Target: leucine-rich repeat domain-containing protein (bacterial).

Target sequence: MIKLRNNRISKILGLSKLKDLATLTLSDNEISKIEGLGALTNLKSLVLDGNKITKIEGLGNLSNLNKLQLNNNNITEIKGLENSTELKILTLGGNPINPNLIEKLGGLDDKGYAYDPQKFVNYCR

Starting binder: NFSFDFDFSKSSKKSKGAAYIAAAGMLVAAGEREGARELLKEAPKEIREAAEKDPELKKYLEKIERAAQ

The two are predicted to dock like this:
């Protein structure tokens, strides 16, 4: 396992050849845009907690994704999840999302876990 | 720091080598040149094998190595 936590990484790049990658963890960096993941069609787990992400995007090819962790980012809207139909674990705690919308979609627990991730997915359709 | 968690139960040394190259590339882009050089030394055989089988990956590795000097 390569652990490169708490670095100044601001861009996701160089991953196009990792087509059999199942897990990607880039927590506690300075990533502002989810990009460069389109070739990772076998990815099951994506952990991006503690970055600078403003939009949920770039996930359209990740149809096998079952875990997406996005706690403590700068996300303002629930969008970009429409193809994440296998999603079982979603975190969105510590993001500036309208609390009324979060409640409508089933809420988050005290650790930022969505009680019903598929409500968030279906909202994006 | 960031972590790469890979499922290597069925992956080849090529997949491991490519992962190290990608990680080093992100470190170089972040200005972490020494960290990138250290990472490239952790799996030299896997990195060489991945680069030998993929010309695009070989070209990317050469770019990273120059930038990490």

All structures and effects on binding are computed predictions, not measurements.

## Mutant 1

In the binder variant with Ala18 to Gly and Tyr60 to His, predicted recognition of the target is poorer than in the starting binder, which remains the template (the best design so far). Neither docks reliably, so contacts cannot explain the loss. Both positions are helical, and glycine may loosen helix 1.

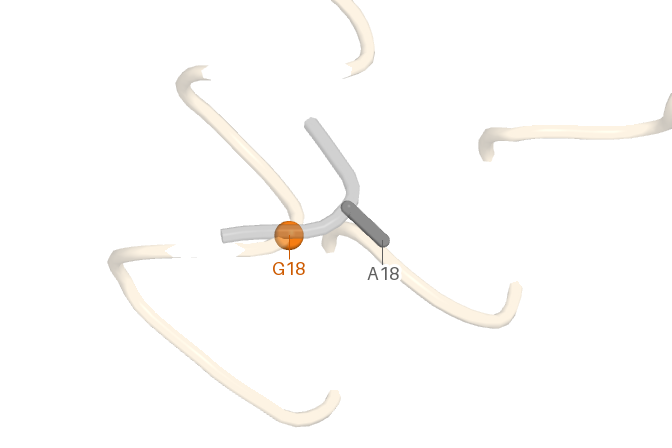
Ala18 to Gly, old binder overlaid on the new pose, with the old side chain gray, the new one orange and no target residue (otherwise blue) in range. Only one of the repeated predictions is pictured each time, with dashes for its possible hydrogen bonds; the description keeps to bonds found in a majority of the models.

## Mutant 2

Phe4 to Val with Glu56 to Leu vs. the template: equivalent predicted binding. The mutant does settle into a pose, with loop residue Val4 against target Leu4 and Leu56, in helix 4, grazing target Lys17. These contacts bring no clear gain, and neither mutation is kept.

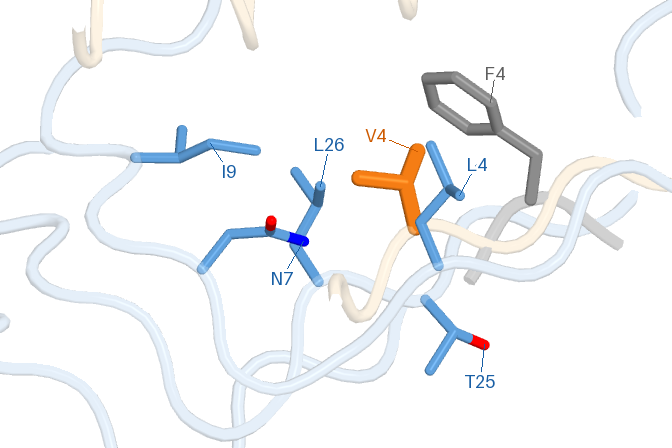
Phe4 to Val, old binder overlaid on the new pose, near target Leu4, Asn7 and Ile9.

## Mutant 3

When introduced into the template, Phe6 to Ile has essentially no effect on predicted binding. This strand position stays hydrophobic, and the binder's placement stays uncertain. Phe6 is retained.

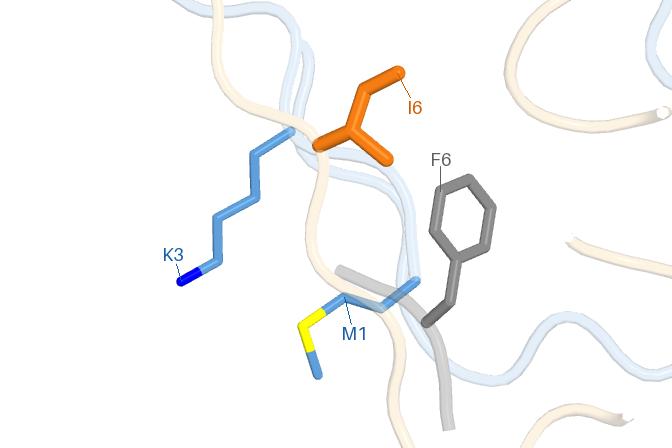
Phe6 to Ile, old binder overlaid on the new pose, near target Met1 and Lys3.

## Mutant 4

The predicted outcome of Phe4 to Ala with Glu56 to Arg for target engagement is no appreciable change. Removing the loop's aromatic ring and reversing a charge in helix 4 leaves the docking unresolved. The template stands.

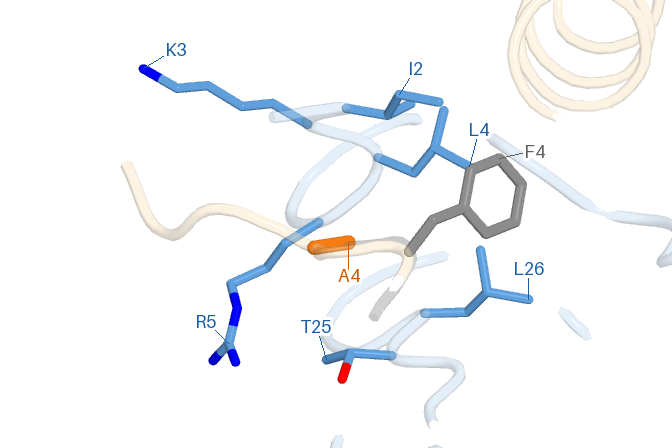
Phe4 to Ala, old binder overlaid on the new pose, near target Ile2, Leu4 and Thr25.

## Mutant 5

In the variant with Phe4 to Glu and Tyr20 to His, modelled recognition is poorer than in the template. The loop and helix 1 each trade a large aromatic group for something more polar, but without a dependable pose the cause is unclear. Both mutations are dropped.

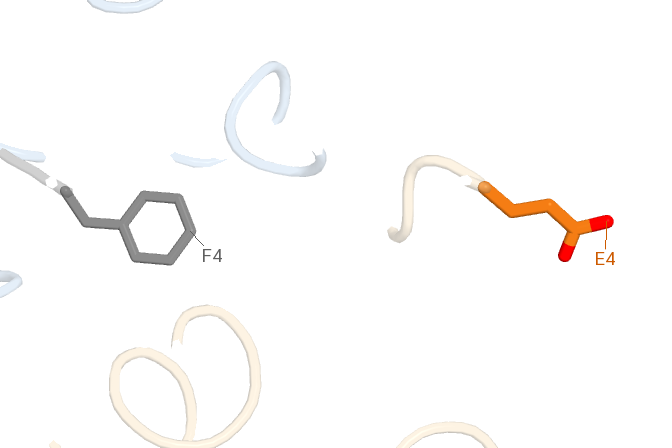
Phe4 to Glu, old binder overlaid on the new pose, with no target residue in range.

## Mutant 6

Leu39 to Phe with Asp54 to Asn vs. the template: weaker predicted binding. Helix 2 gains bulk and a loop loses a negative charge, with no trustworthy contacts to interpret. Neither is kept.

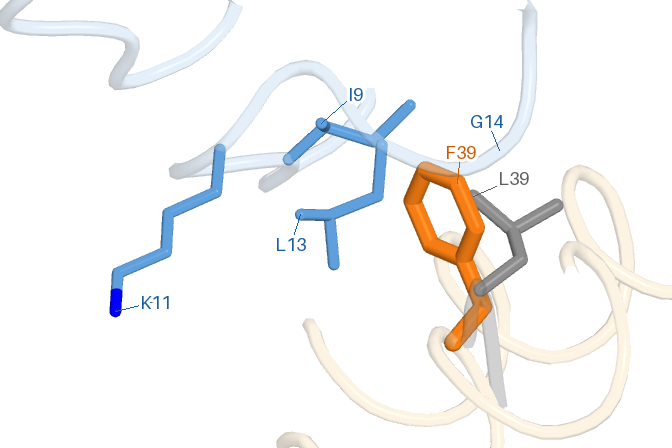
Leu39 to Phe, old binder overlaid on the new pose, near target Ile9, Lys11 and Leu13.

## Mutant 7

When introduced together, Ala19 to Lys and Glu56 to Ala impair predicted binding. These mutations, in helices 1 and 4, make the binder more positive. That might suit this lysine-rich target poorly, though no reliable pose supports the idea. The template is unchanged.

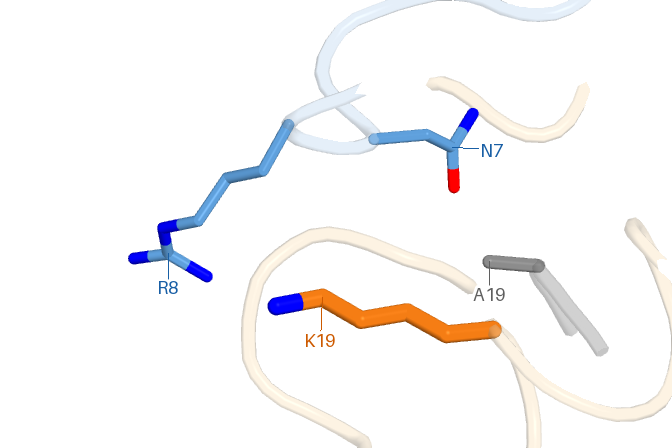
Ala19 to Lys, old binder overlaid on the new pose, near target Asn7 and Arg8.

## Mutant 8

The computed outcome of Asp54 to Asn alone is a loss of engagement. Placement is again uncertain, but asparagine keeps roughly the same shape, suggesting that the loop's negative charge matters. It may also have mattered in mutant 6. Asp54 stays.

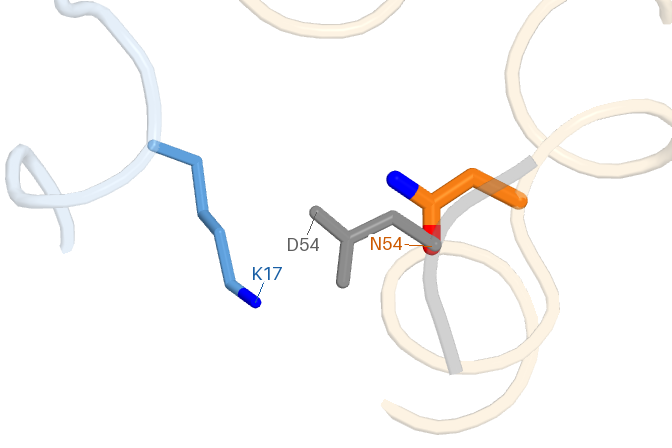
Asp54 to Asn, near target Lys17.

## Mutant 9

In the variant with Phe4 to Gln and Ala18 to Leu, predicted recognition is improved over the template. The binder now takes a defined pose, with its Leu18, in helix 1, resting against target Lys17 and Leu18. Gln4, in the loop, finds no lasting partner. The larger hydrophobic side chain plausibly anchors the helix, although neither mutation is tested alone. This mutant becomes the template.

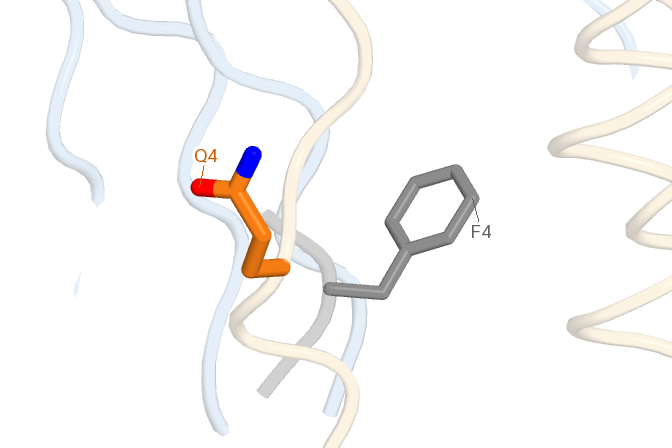
Phe4 to Gln, old binder overlaid on the new pose, with no target residue in range.

## Mutant 10

Asp5 to Ser with Met26 to Phe vs. the template: far weaker predicted binding. In the template, loop residue Asp5 lies against target Lys3, and Met26, in helix 1, nestles among target Ile9, Ile12 and Leu13. The mutant no longer docks reliably and is dropped. A rigid ring may not fit where flexible methionine does, but losing the aspartate could also be responsible.

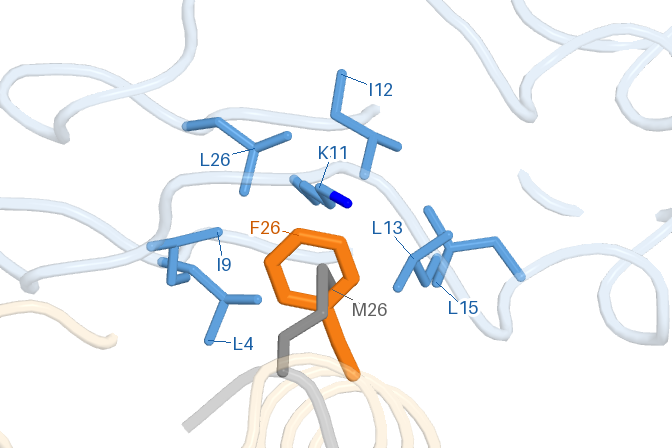
Met26 to Phe, near target Leu4, Ile9, Ile12 and Leu13.

## Mutant 11

When introduced into the template, Ala19 to Asp severely impairs predicted binding. Ala19, in helix 1, touches target Ile2, whereas aspartate leaves the pose undefined. Pressing a carboxylate against a hydrophobic side chain probably strips it of water without compensation. Ala19 stays.

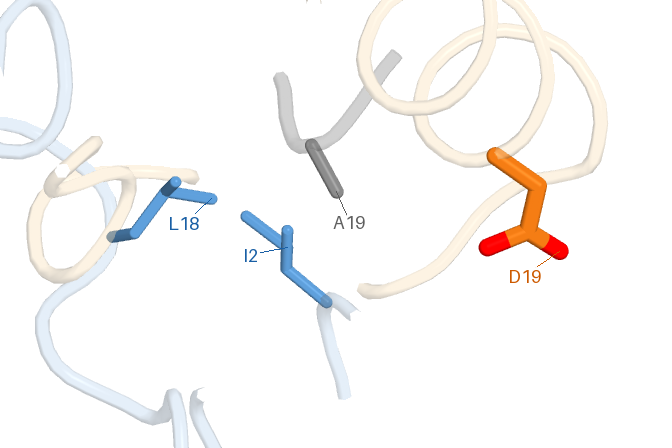
Ala19 to Asp, mutant overlaid on the template's pose, near target Ile2 and Leu18.

## Mutant 12

The predicted outcome of Leu18 to Glu with Ala22 to Pro is a large loss of engagement. In the template, binder Leu18 meets target Lys17 and Leu18, while Ala22 brushes target Ile2, Leu13, Gly14, Leu15 and Leu18. The mutant has no settled placement and is discarded. Glutamate brings charge to a largely nonpolar patch and proline may distort helix 1, so either could account for the loss.

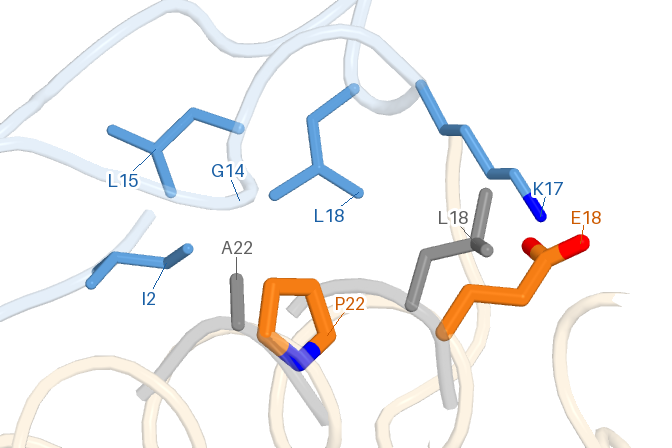
Leu18 to Glu and Ala22 to Pro, near target Ile2, Leu15, Lys17 and Leu18.

## Mutant 13

In the Ser3 to Asp variant, modelled recognition is about equal to that of the template. Ser3, in the binder's opening loop, lies against target Arg5 and shares a backbone hydrogen bond with it. Asp3 moves both interactions to target Lys3 and forms a salt bridge with target Arg5. The exchange appears to balance out, and Ser3 is retained.

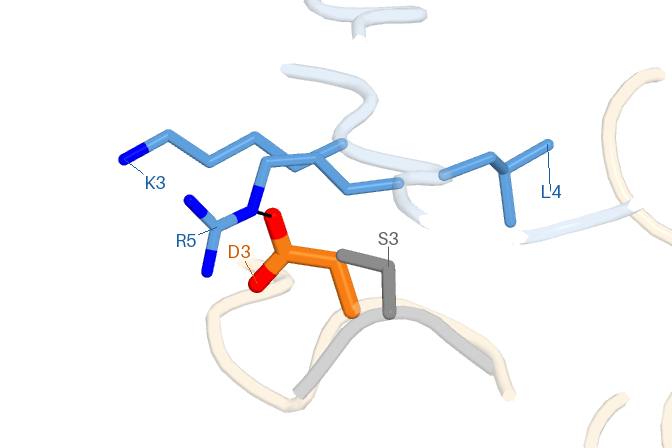
Ser3 to Asp, near target Lys3, Leu4 and Arg5.

## Mutant 14

Glu32 to Met vs. the template: equivalent predicted binding. Loop residue Glu32 forms a salt bridge with target Arg8 and hydrogen-bonds to its backbone. Methionine instead leans on target Asn7 and Arg8, while binder Ala30 loses contact with target Ile9. The new packing seems to offset what is lost. Glu32 stays.

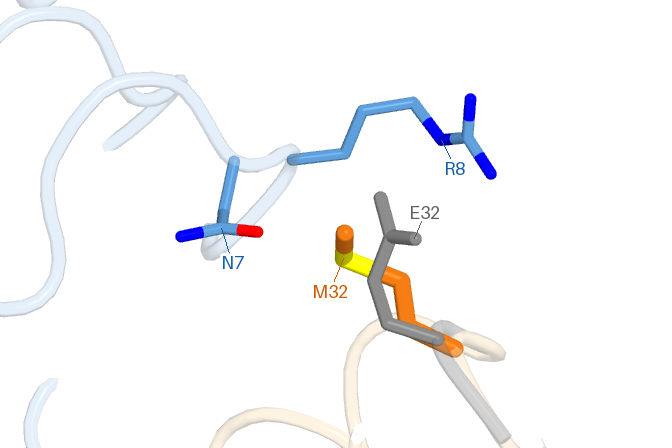
Glu32 to Met, near target Asn7 and Arg8.

## Mutant 15

When introduced together, Gly35 to Arg and Glu52 to Lys improve predicted binding. Gly35, in helix 2, has no stable target contact, but arginine reaches out to hydrogen-bond with target Asn7 and the backbone of target Lys3. Position 52, in helix 3, has no steady partner on the target before or after.

The pose also shifts. Binder Asp5 gains hydrogen bonds to the backbone of target Leu4 and Thr25 and rests against the latter, while binder Asp7 and Ala19 part from target Met1 and Ile2, respectively. Arg35 looks the likelier contributor, but its effect is not isolated. Both mutations enter the template.

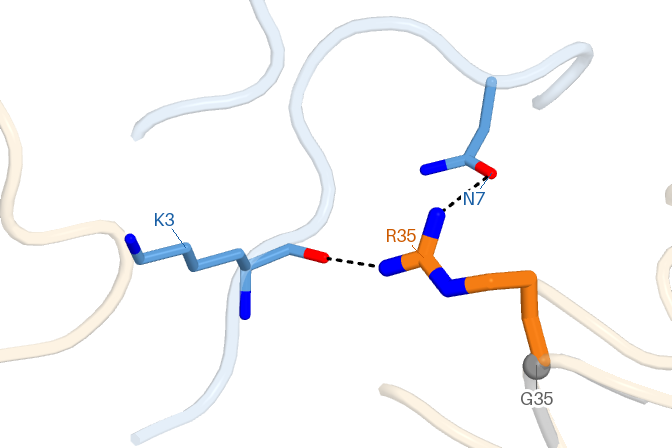
Gly35 to Arg, near target Lys3 and Asn7.

## Mutant 16

The predicted outcome of Leu27 to Phe is a large improvement in engagement. Leu27, in helix 1, contacts target Leu4, Asn7 and Ile9. Phenylalanine keeps the Asn7 and Ile9 contacts, and neighbouring Met26 picks up target Leu4 while leaving target Ile12. Binder Phe2 gains a backbone hydrogen bond with target Ile2, which binder Ser3 now touches too. Binder Asp5 and Ala23 lose their packing against target Lys3 and Leu4, respectively.

Since the ring acquires no new partner, the benefit may come from its broader surface and a better seating of the surrounding interface. The mutation is kept.

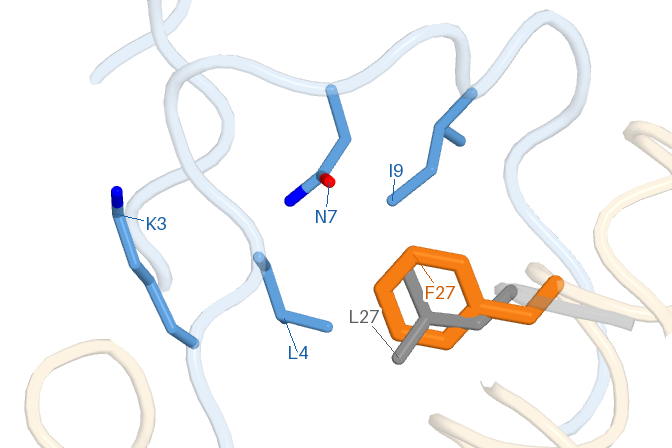
Leu27 to Phe, near target Lys3, Leu4, Asn7 and Ile9.

## Final design

Mutant 16 is the best design overall, with far better predicted binding than the start and a confidently modelled interface. It carries Phe4 to Gln, Ala18 to Leu, Leu27 to Phe, Gly35 to Arg and Glu52 to Lys.

Final binder: NFSQDFDFSKSSKKSKGLAYIAAAGMFVAAGERERARELLKEAPKEIREAAKKDPELKKYLEKIERAAQ

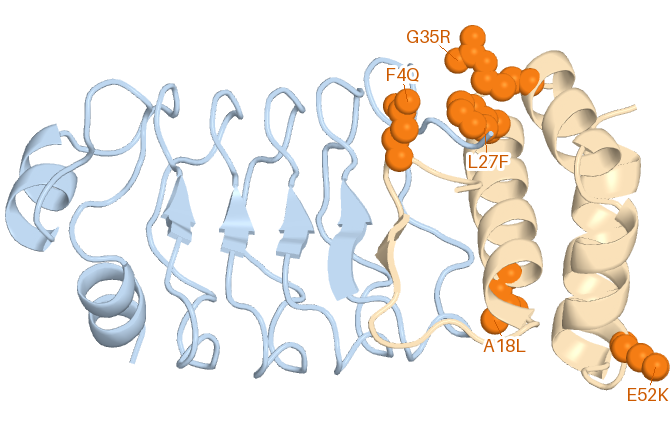
The final complex, with the target pale blue, the binder pale orange and side chains that differ from the start as orange spheres.

## What the target wants

The predictions favor hydrophobic coverage of the target's N-terminal region. In binder helix 1, this means leucine at 18 against target Lys17 and Leu18, methionine at 26 against target Leu4, Ile9 and Leu13, and phenylalanine at 27 against target Asn7 and Ile9. Phe27 is the only gain traced to a single mutation. From the binder's strand, Phe6 and Phe8 cover target Leu18, Leu21 and their neighbours.

Around this core, the predictions favor polar contacts. Binder Phe2, Gln4, Asp5, Asp7 and Ser9 pair their backbones with the target's. Acidic side chains meet basic ones, with binder Asp5 at target Arg5 and binder Asp54 and Glu56 at target Lys17, although Glu56 is replaced without net loss in some early double mutants. A long hydrogen-bond donor at binder position 35 reaches target Asn7.

The predictions disfavor charge at binder position 19 and neutralizing Asp54. On the less certain evidence of paired mutations, they also argue against glutamate at 18, proline at 22, serine at 5 and phenylalanine at 26.